Designing a minibinder against an ABM domain protein

The target is an ABM domain-containing protein from Sphaeroforma arctica JP610, or possibly one domain of it. Its binding site is a mostly helical surface, with nonpolar side chains bordered by charged ones.

Target sequence: MSSKQLITILPYYKVKNNGADDMRKVMNDGVEIVHANEPGCLFFSFIVNGNEVFVREGYASADAVKKHMVNCGALAVKFLESADLVKCEMHGPKKELDQLGETLQVFNPAYWYEEGLVHLQ

Starting binder, 67 residues: EFFFFFDDDDDEDDDEKEKKQRELMKKLLKAMIKLLKEMENGGDPDEIKERKNELQELQKELKELIQ

Predicted structure:
Amino acid sequence: MSSKQLITILPYYKVKNNGADDMRKVMNDGVEIVHANEPGCLFFSFIVNGNEVFVREGYASADAVKKHMVNCGALAVKFLESADLVKCEMHGPKKELDQLGETLQVFNPAYWYEEGLVHLQ
Amino acid sequence: EFFFFFDDDDDEDDDEKEKKQRELMKKLLKAMIKLLKEMENGGDPDEIKERKNELQELQKELKELIQ
């Protein structure tokens, strides 16, 4: 059965000082690691506008999100050397997001509960 | 018309608070990762509780810093 659920996480950052080159290296490393190791990640990209960056990332399940946090945690720590977290949004079915609340509360996420999803080819 | 090009004289205090906030966020991420690894490995309930307590203490510290 194909997955009909999607969890998206959108952390928003502001790049500090002259950290753009370091940030770009971390972003490239992150894309490589996710591509190689996270079959539960459906898409993962950094979206840049000047010194503002957000990550557009989607996962098939709460477990896939947790694996991502373990897999890329060291890079996220390194990313915070060049950028500050401004806000974080989490979207998805309430049942899946409830599994993440205690763990991802560190991001103080705004929860947006999904009322429907269509996957178009 | 001269304008509005003031340097912020309390940059030093803001920088110090931002540095503390950034360091605390890094500690929080590390604590979250430790908790997730312990839970994933079917870890000892006492270890999981300790990792949760560590995370909660750091979250309290962050909340006090940014209020």
């Amino acid at each position: 059965m194909s997955s009909k659920q999607l969890i998206t996480i959108l952390p928003y950052y502001k790049v500090k000082n002259n950290g753009a080159d370091d940030m770009r290296k971390v972003m490239n490393d992150g894309v490589e690691i996710v591509h190689a190791n996270e079959p539960g990640c459906l898409f993962f990209s950094f979206i840049v506008n000047g010194n503002e960056v957000f990550v557009r990332e989607g996962y098939a399940s709460a477990d896939a999100v947790k694996k991502h946090m373990v897999n890329c945690g060291a890079l996220a720590v390194k990313f915070l050397e060049s950028a500050d977290l401004v806000k974080c949004e989490m979207h998805g079915p309430k049942k899946e997001l409830d599994q993440l609340g205690e763990t991802l509360q560190v991001f103080n996420p705004a929860y947006w509960y999904e009322e429907g999803l269509v996957h178009l080819q | 018309e001269f304008f509005f090009f003031f340097d912020d004289d309390d940059d030093e205090d803001d920088d110090e608070k931002e540095k503390k906030q950034r360091e605390l966020m890094k500690k929080l991420l590390k604590a979250m990762i430790k908790l997730l690894k312990e839970m994933e490995n079917g870890g000892d309930p006492d270890e999981i509780k300790e990792r949760k307590n560590e995370l909660q203490e750091l979250q309290k510290e962050l909340k006090e810093l940014i209020q």

The binder's second helix lies against target M69, V70, V77, L80 and V106, while its third reaches target E102. All structures and effects on binding here are computed, not measured, and reflect how a predicted interface was judged. Each mutant is made from the best design so far, the incumbent, and compared with it. Residues belong to the binder unless marked as the target's.

Q: In helix 2, K26 forms a salt bridge with target E81, I33 rests on target G73, and E18 has no steady contact. What do E18D, K26E and I33S do?

A: The modelled interface deteriorates sharply, and the binder cannot be placed reliably. Setting a negative charge beside target E81 probably causes repulsion, and serine may give up useful packing.

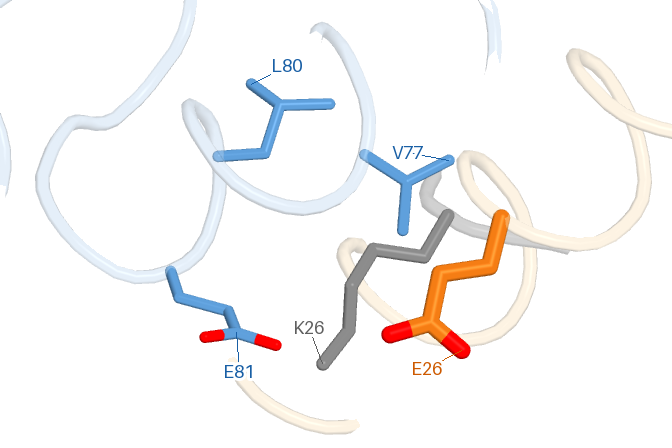
K26E beside target V77, L80 and E81, with the old side chain gray, the new one orange and target residues blue. The close-ups each come from a single predicted structure, whose polar contacts are dashed; the description keeps to bonds found in a majority of the models.

Q: What about I33V, again opposite target G73, with M39Q at a helix 2 position outside the interface?

A: This mutant is predicted to bind more tightly and becomes the incumbent. V33 only brushes target M69, V70 and G73, and Q39 finds no partner. A smaller nonpolar group may let the helices sit more comfortably, though either mutation could be responsible.

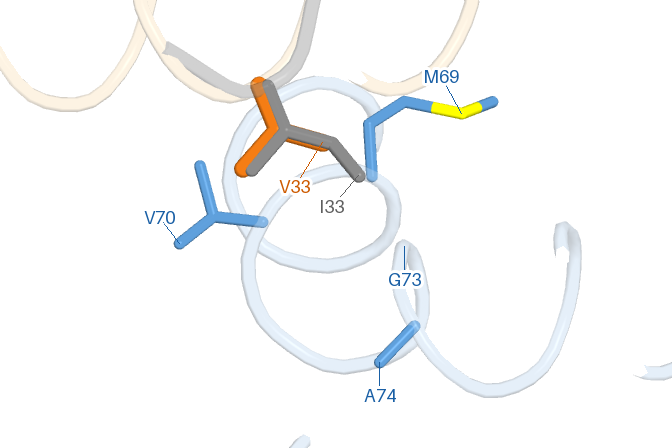
I33V near target M69, V70, G73 and A74.

Q: Along helix 2, L28 touches target V106, and L36 nestles among target K66, M69, V70 and T103. How do L28M and L36K fare?

A: They are expected to hurt badly, leaving no dependable binding arrangement. The likelier cause is K36, which would bury a positive charge in a largely nonpolar spot next to target K66.

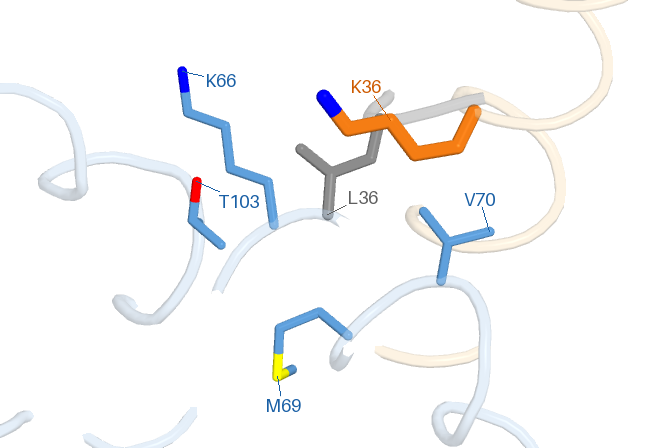
L36K among target K66, M69, V70 and T103.

Q: On the same helix, K30 meets target V77, while M32 shares target M69 and T103 with L36. What follows from K30L, M32N and L36S?

A: Predicted binding is far weaker, and the binder's position becomes uncertain. Short polar side chains at 32 and 36 presumably strip nonpolar surface from the heart of the interface.

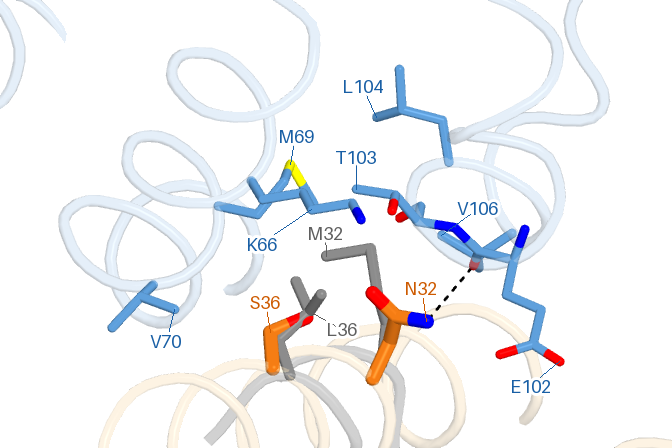
M32N and L36S facing target residues including M69, V70 and T103.

Q: R22 in helix 2 pairs with target D84, K26 pairs with target E81, and Q59 in helix 3 touches target Q105. What is the effect of R22A, K26N and Q59N?

A: The modelled interface deteriorates greatly, with no trustworthy placement. Removing both salt bridges may unfasten this end of helix 2, although the three mutations cannot be separated.

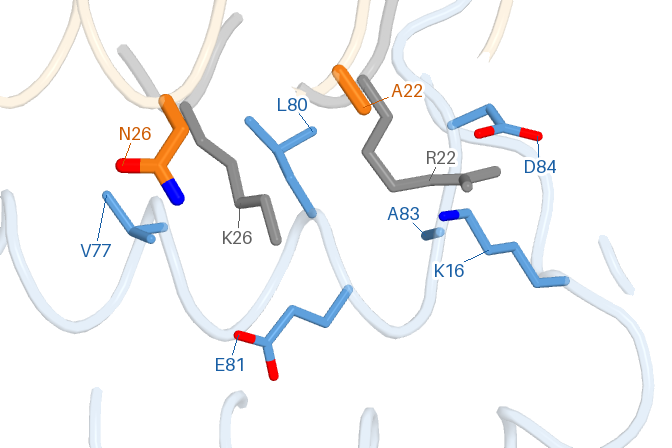
R22A and K26N near target K16, L80, E81 and D84.

Q: L28 contacts target V106, while L55 and L62 in helix 3 graze target E102 and V106, respectively. What happens with L28A, L55K and L62F?

A: Predicted binding is about the same, so the incumbent stays. A28 still reaches target V106, K55 hydrogen bonds to the backbone of target E102, and F62 makes no lasting contact. R22 lets go of target L80, so gains and losses may cancel.

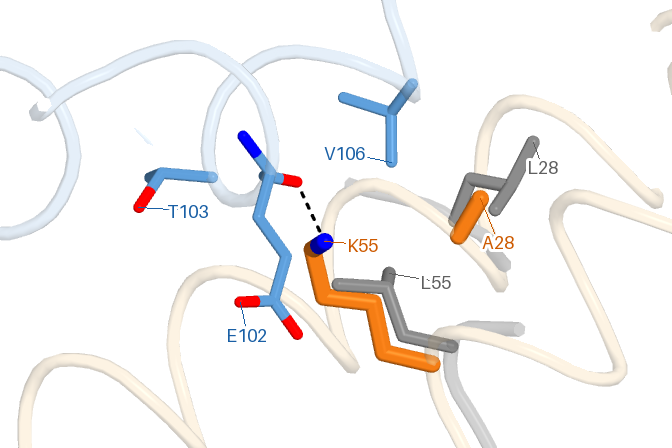
L55K and L28A with target E102, T103 and V106.

Q: M25 in helix 2 lies against target L80, L85 and V106, the last shared with L28. How does M25A with L28F compare?

A: It is predicted to bind much more weakly. F28 contacts target Q105 and V106, but A25 scarcely reaches the surface. The binder shifts, taking M32 off target M69 and L36 off target T103. A cavity at 25, extra bulk at 28, or both could explain this.

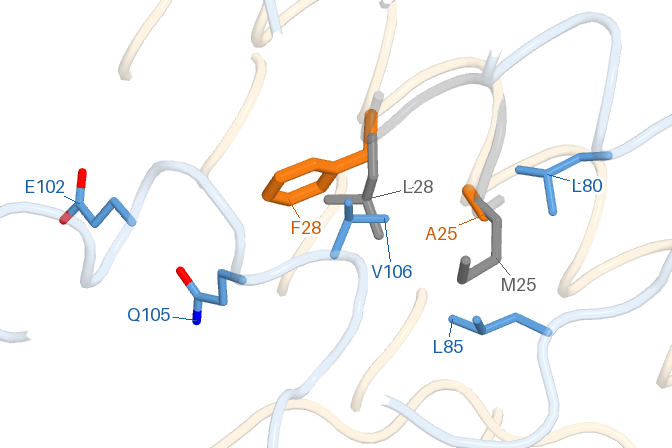
M25A and L28F near target L80, L85, Q105 and V106.

Q: F3 in helix 1 has no steady contact, and K52 in helix 3 forms a salt bridge with target E102. What do F3Y and K52R bring?

A: The modelled interface improves, and both mutations are kept. R52 retains the bridge and also lies against target E102, as L35 now does, while Y3 stays unengaged. Arginine's broad charged tip may hold the glutamate better than lysine's.

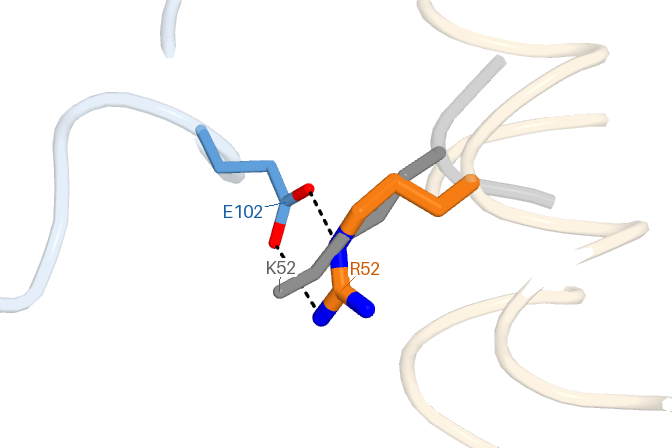
K52R beside target E102.

Q: Neither E1 at the chain's start nor F4 in helix 1 consistently meets the target. What comes of E1D and F4S?

A: The modelled interface is essentially unchanged, and the incumbent stands. Neither new residue engages the target, which probably explains the indifference.

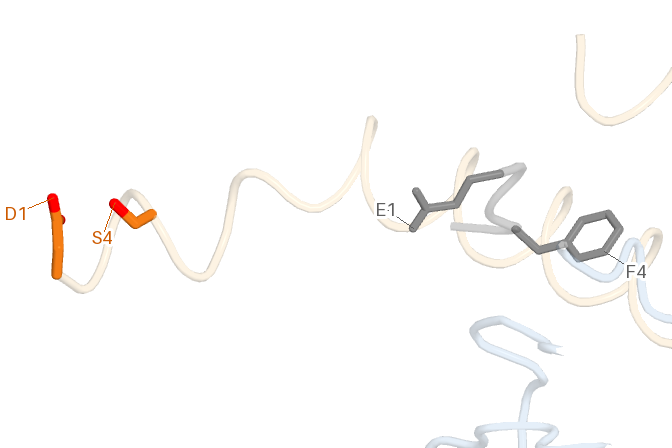
F4S and E1D, with the old binder laid onto the new pose and no target residue close enough to draw.

Q: R52 pairs with target E102, L55 skims that same residue, and E1 is free. How do E1Q, R52H and L55E turn out?

A: They are expected to hurt. H52 offers target E102 a hydrogen bond in place of the salt bridge, E55 sits at its edge, and Q1 brushes target N108. Removing a positive charge and adding a negative one likely suits this acidic spot poorly.

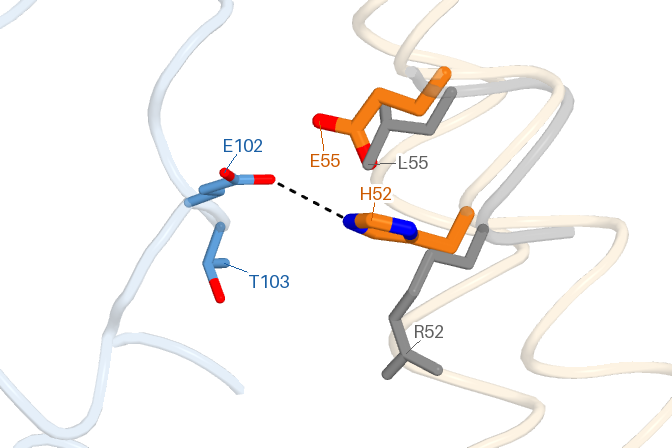
R52H and L55E near target E102 and T103.

Q: In helix 2, L35 touches target E102 and E40 forms a salt bridge with target K67, while Y3 in helix 1 has no partner. What about Y3M, L35E and E40K?

A: Predicted binding weakens greatly. E35 hydrogen bonds to target T103, but M3 and K40 make no steady contact, and the salt bridges from positions 40 and 52 disappear. Both new charges match those of nearby target residues, so repulsion is a plausible cause.

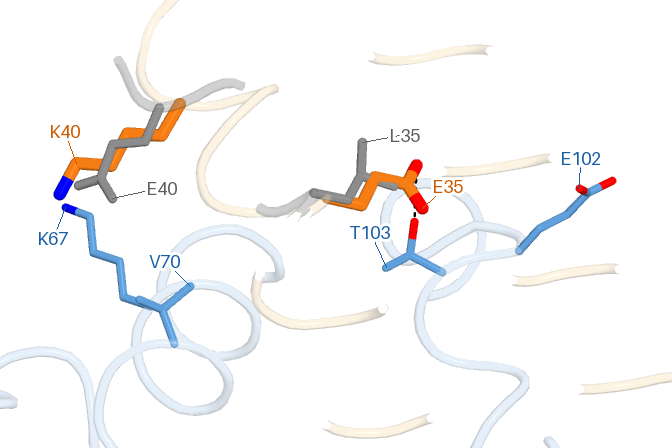
L35E and E40K with target K67, V70, E102 and T103.

Q: D15 and E18, early in helix 2, lack steady contacts, and L28 rests on target V106. Where do D15I, E18R and L28M lead?

A: The mutant is predicted to bind more tightly and takes over as incumbent. R18 forms a salt bridge with target D84, M28 spans target Q105 and V106, and M25 gains target F107. I15 remains free. Better charge pairing and broader packing may both contribute. The result also points to L36K as the trouble when it accompanied L28M.

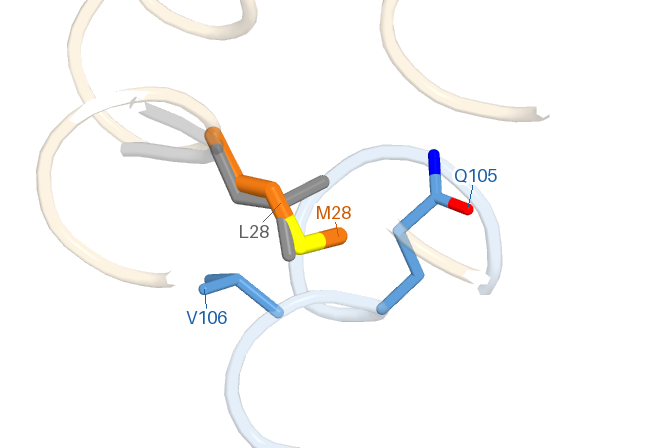
L28M beside target Q105 and V106.

Q: F6 in helix 1 touches target V86, while R22 and K26 pair with target D84 and E81. What do F6Y, R22N and K26L do?

A: The modelled interface deteriorates severely. Y6 loses contact, N22 hydrogen bonds to target D84, and L26 still covers target V77 and L80. Neutral contacts seem a poor substitute for the lost salt bridges.

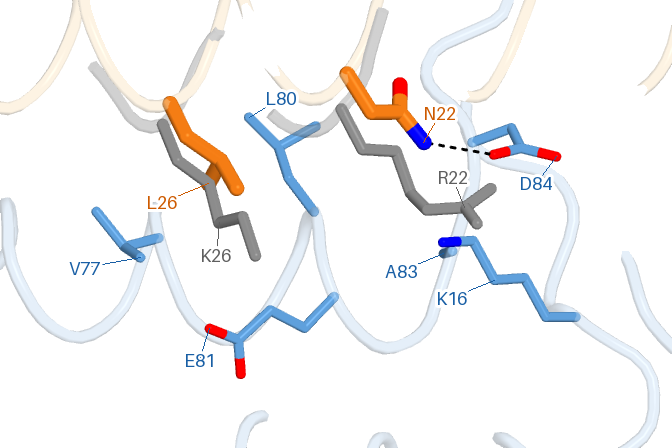
R22N and K26L near target V77, L80, E81 and D84.

Q: Y3 is unengaged, F6 touches target V86, and L55 now grazes target Q105. How do Y3L, F6L and L55Y fare?

A: Predicted binding hardly moves, and the incumbent remains. Y55 hydrogen bonds to the backbone of target E102, T103 and V106, while neither new leucine engages. M25 loses target F107 and M28 loses target Q105, perhaps offsetting the gain.

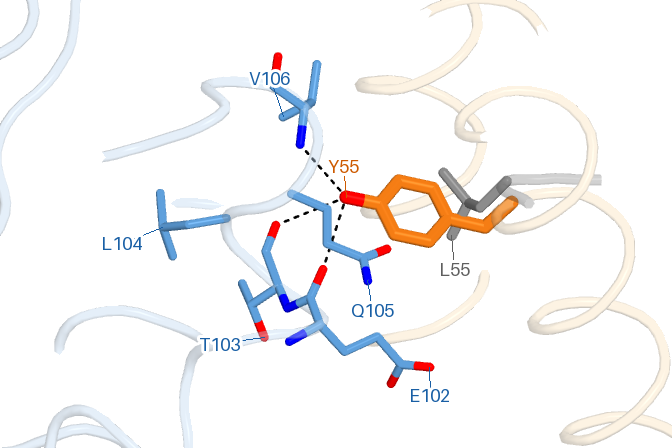
L55Y alongside target E102 through V106.

Q: M25 sits among target L80, L85, V106 and F107. What happens when M25A comes with Y3N, away from the interface?

A: The pair is expected to hurt. A25 makes only glancing contact with target L80 and V106, and N3 makes none that lasts. With position 28 untouched this time, the case grows that alanine is too small at 25.

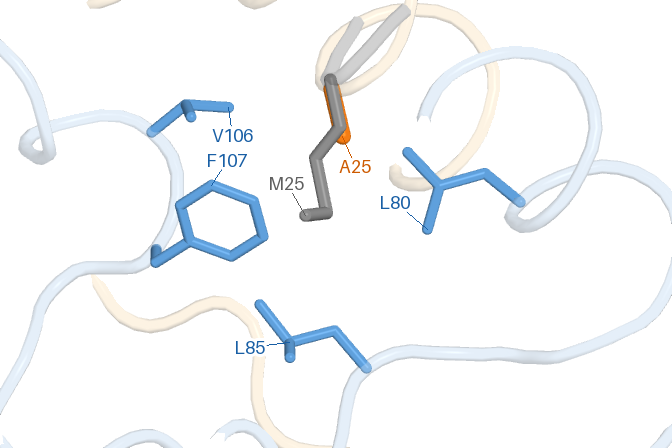
M25A among target L80, L85, V106 and F107.

Q: K26 and R52 pair with target E81 and E102, and K37 in helix 2 leans on target V70. What is the effect of K26N, K37M and R52M?

A: The mutant is predicted to bind far more weakly. M37 keeps target V70, but N26 retains only target V77, and M52 disengages. R18 also loses its bridge to target D84. Lost charge pairing at both ends of the site is the likely reason.

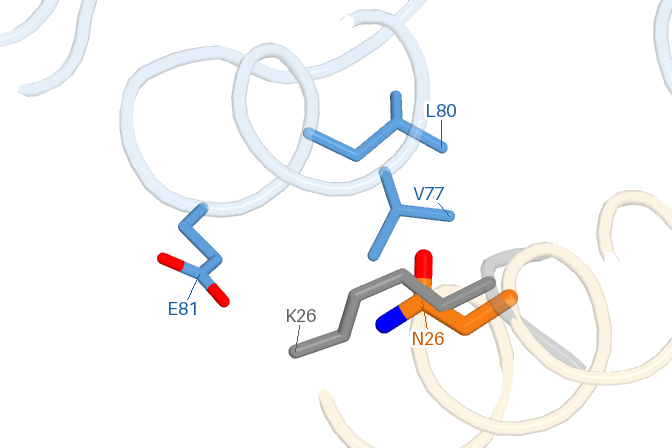
K26N beside target V77, L80 and E81.

Q: In helix 2, Q21 brushes target L85, and L36 contacts target K66 and V70. What follows from Q21V and L36I?

A: The modelled interface is about as good as before, so neither is adopted. The binder shifts, V21 has no partner, and I36 meets target K66, M69 and V70. Unlike lysine or serine, isoleucine plausibly preserves the nonpolar bulk needed here.

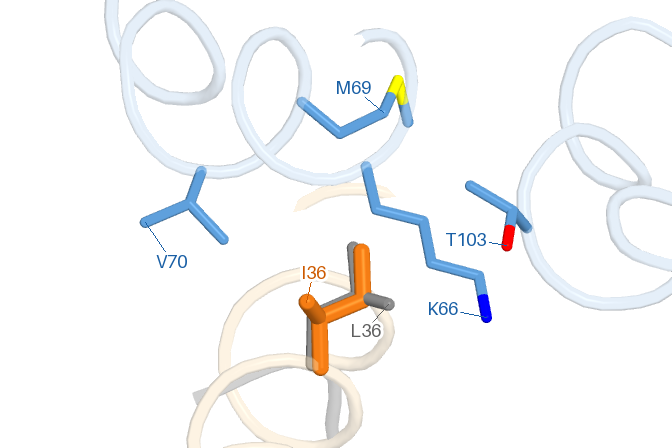
L36I among target K66, M69, V70 and T103.

Q: M25 contacts target L80, L85, V106 and F107. One turn along, L29 contacts target A76, V77, V106 and F107, while D44 lies free in a loop. How do M25Q, L29I and D44A compare?

A: They are expected to help, and all three join the incumbent. Q25 holds only target V106, while I29 gains target G73 and gives up target F107. V33 settles on target V70, L36 on target T103, and F6 on target K14. Glutamine keeps a reach that alanine lacks, and the helix may seat better, but the contacts single out no one mutation.

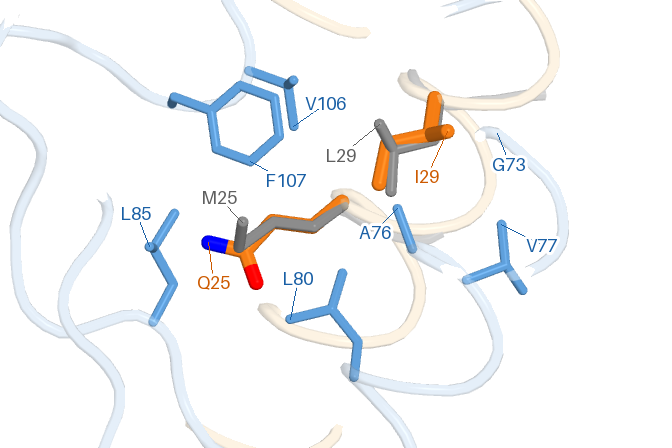
L29I and M25Q with target residues including G73, V77, L80 and V106.

Q: F6 now lies against target K14 and N17, and V33 against target V70. What do F6L and V33S bring?

A: The modelled interface deteriorates. L6 loses contact, S33 hydrogen bonds to the backbone of target M69, and L36 leaves target T103. The new bond may not repay the lost nonpolar packing. F6L appeared earlier in a neutral mutant, but F6 had a different partner then, so either mutation could matter.

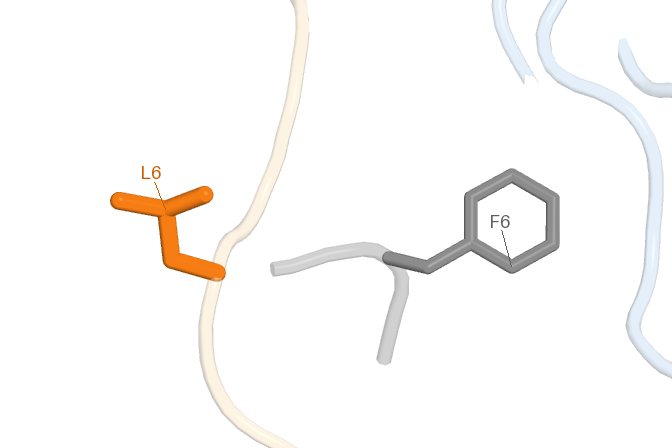
F6L, with the old binder laid onto the new pose and no target residue near enough to show.

The best design is the incumbent formed by M25Q, L29I and D44A, which also carries I33V, M39Q, F3Y, K52R, D15I, E18R and L28M. It is predicted to bind far more tightly than the starting binder, with a confidently modelled interface.

Final sequence: EFYFFFDDDDDEDDIEKRKKQRELQKKMIKAMVKLLKEQENGGAPDEIKERRNELQELQKELKELIQ

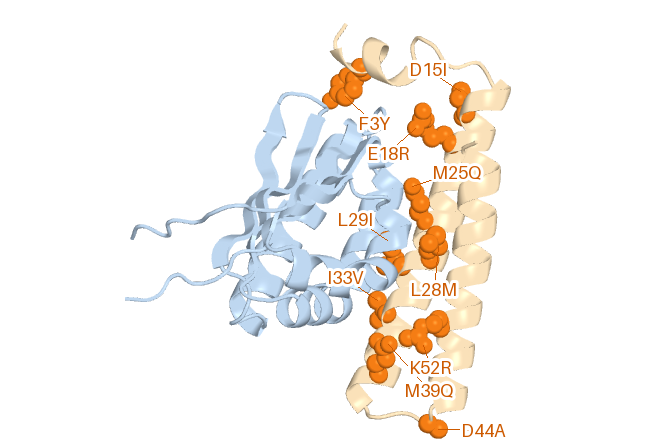
The final complex, with the target pale blue, the binder pale orange and side chains that differ from the start as orange spheres.

For this target, the predictions favor a helix with a closely fitted, mostly nonpolar face, though every preference is inferred from mutations made in groups. Leucine or isoleucine suits position 36 near target V70 and position 29 near target V77. Methionine suits 32 against target M69 and T103, and compact valine suits 33. Position 25 appears to need length, from methionine or glutamine, while 28 accepts several nonpolar sizes over target V106.

Around that face, the predictions favor positive charges opposite the target's acidic residues: arginines at 18 and 22 near target D84, lysine at 26 near target E81, and arginine at 52 against target E102. They argue against neutralizing 22, 26 or 52, placing acidic side chains near target E81 or E102, shrinking 25 to alanine, putting short polar residues at 32, 33 or 36, and burying a lysine at 36.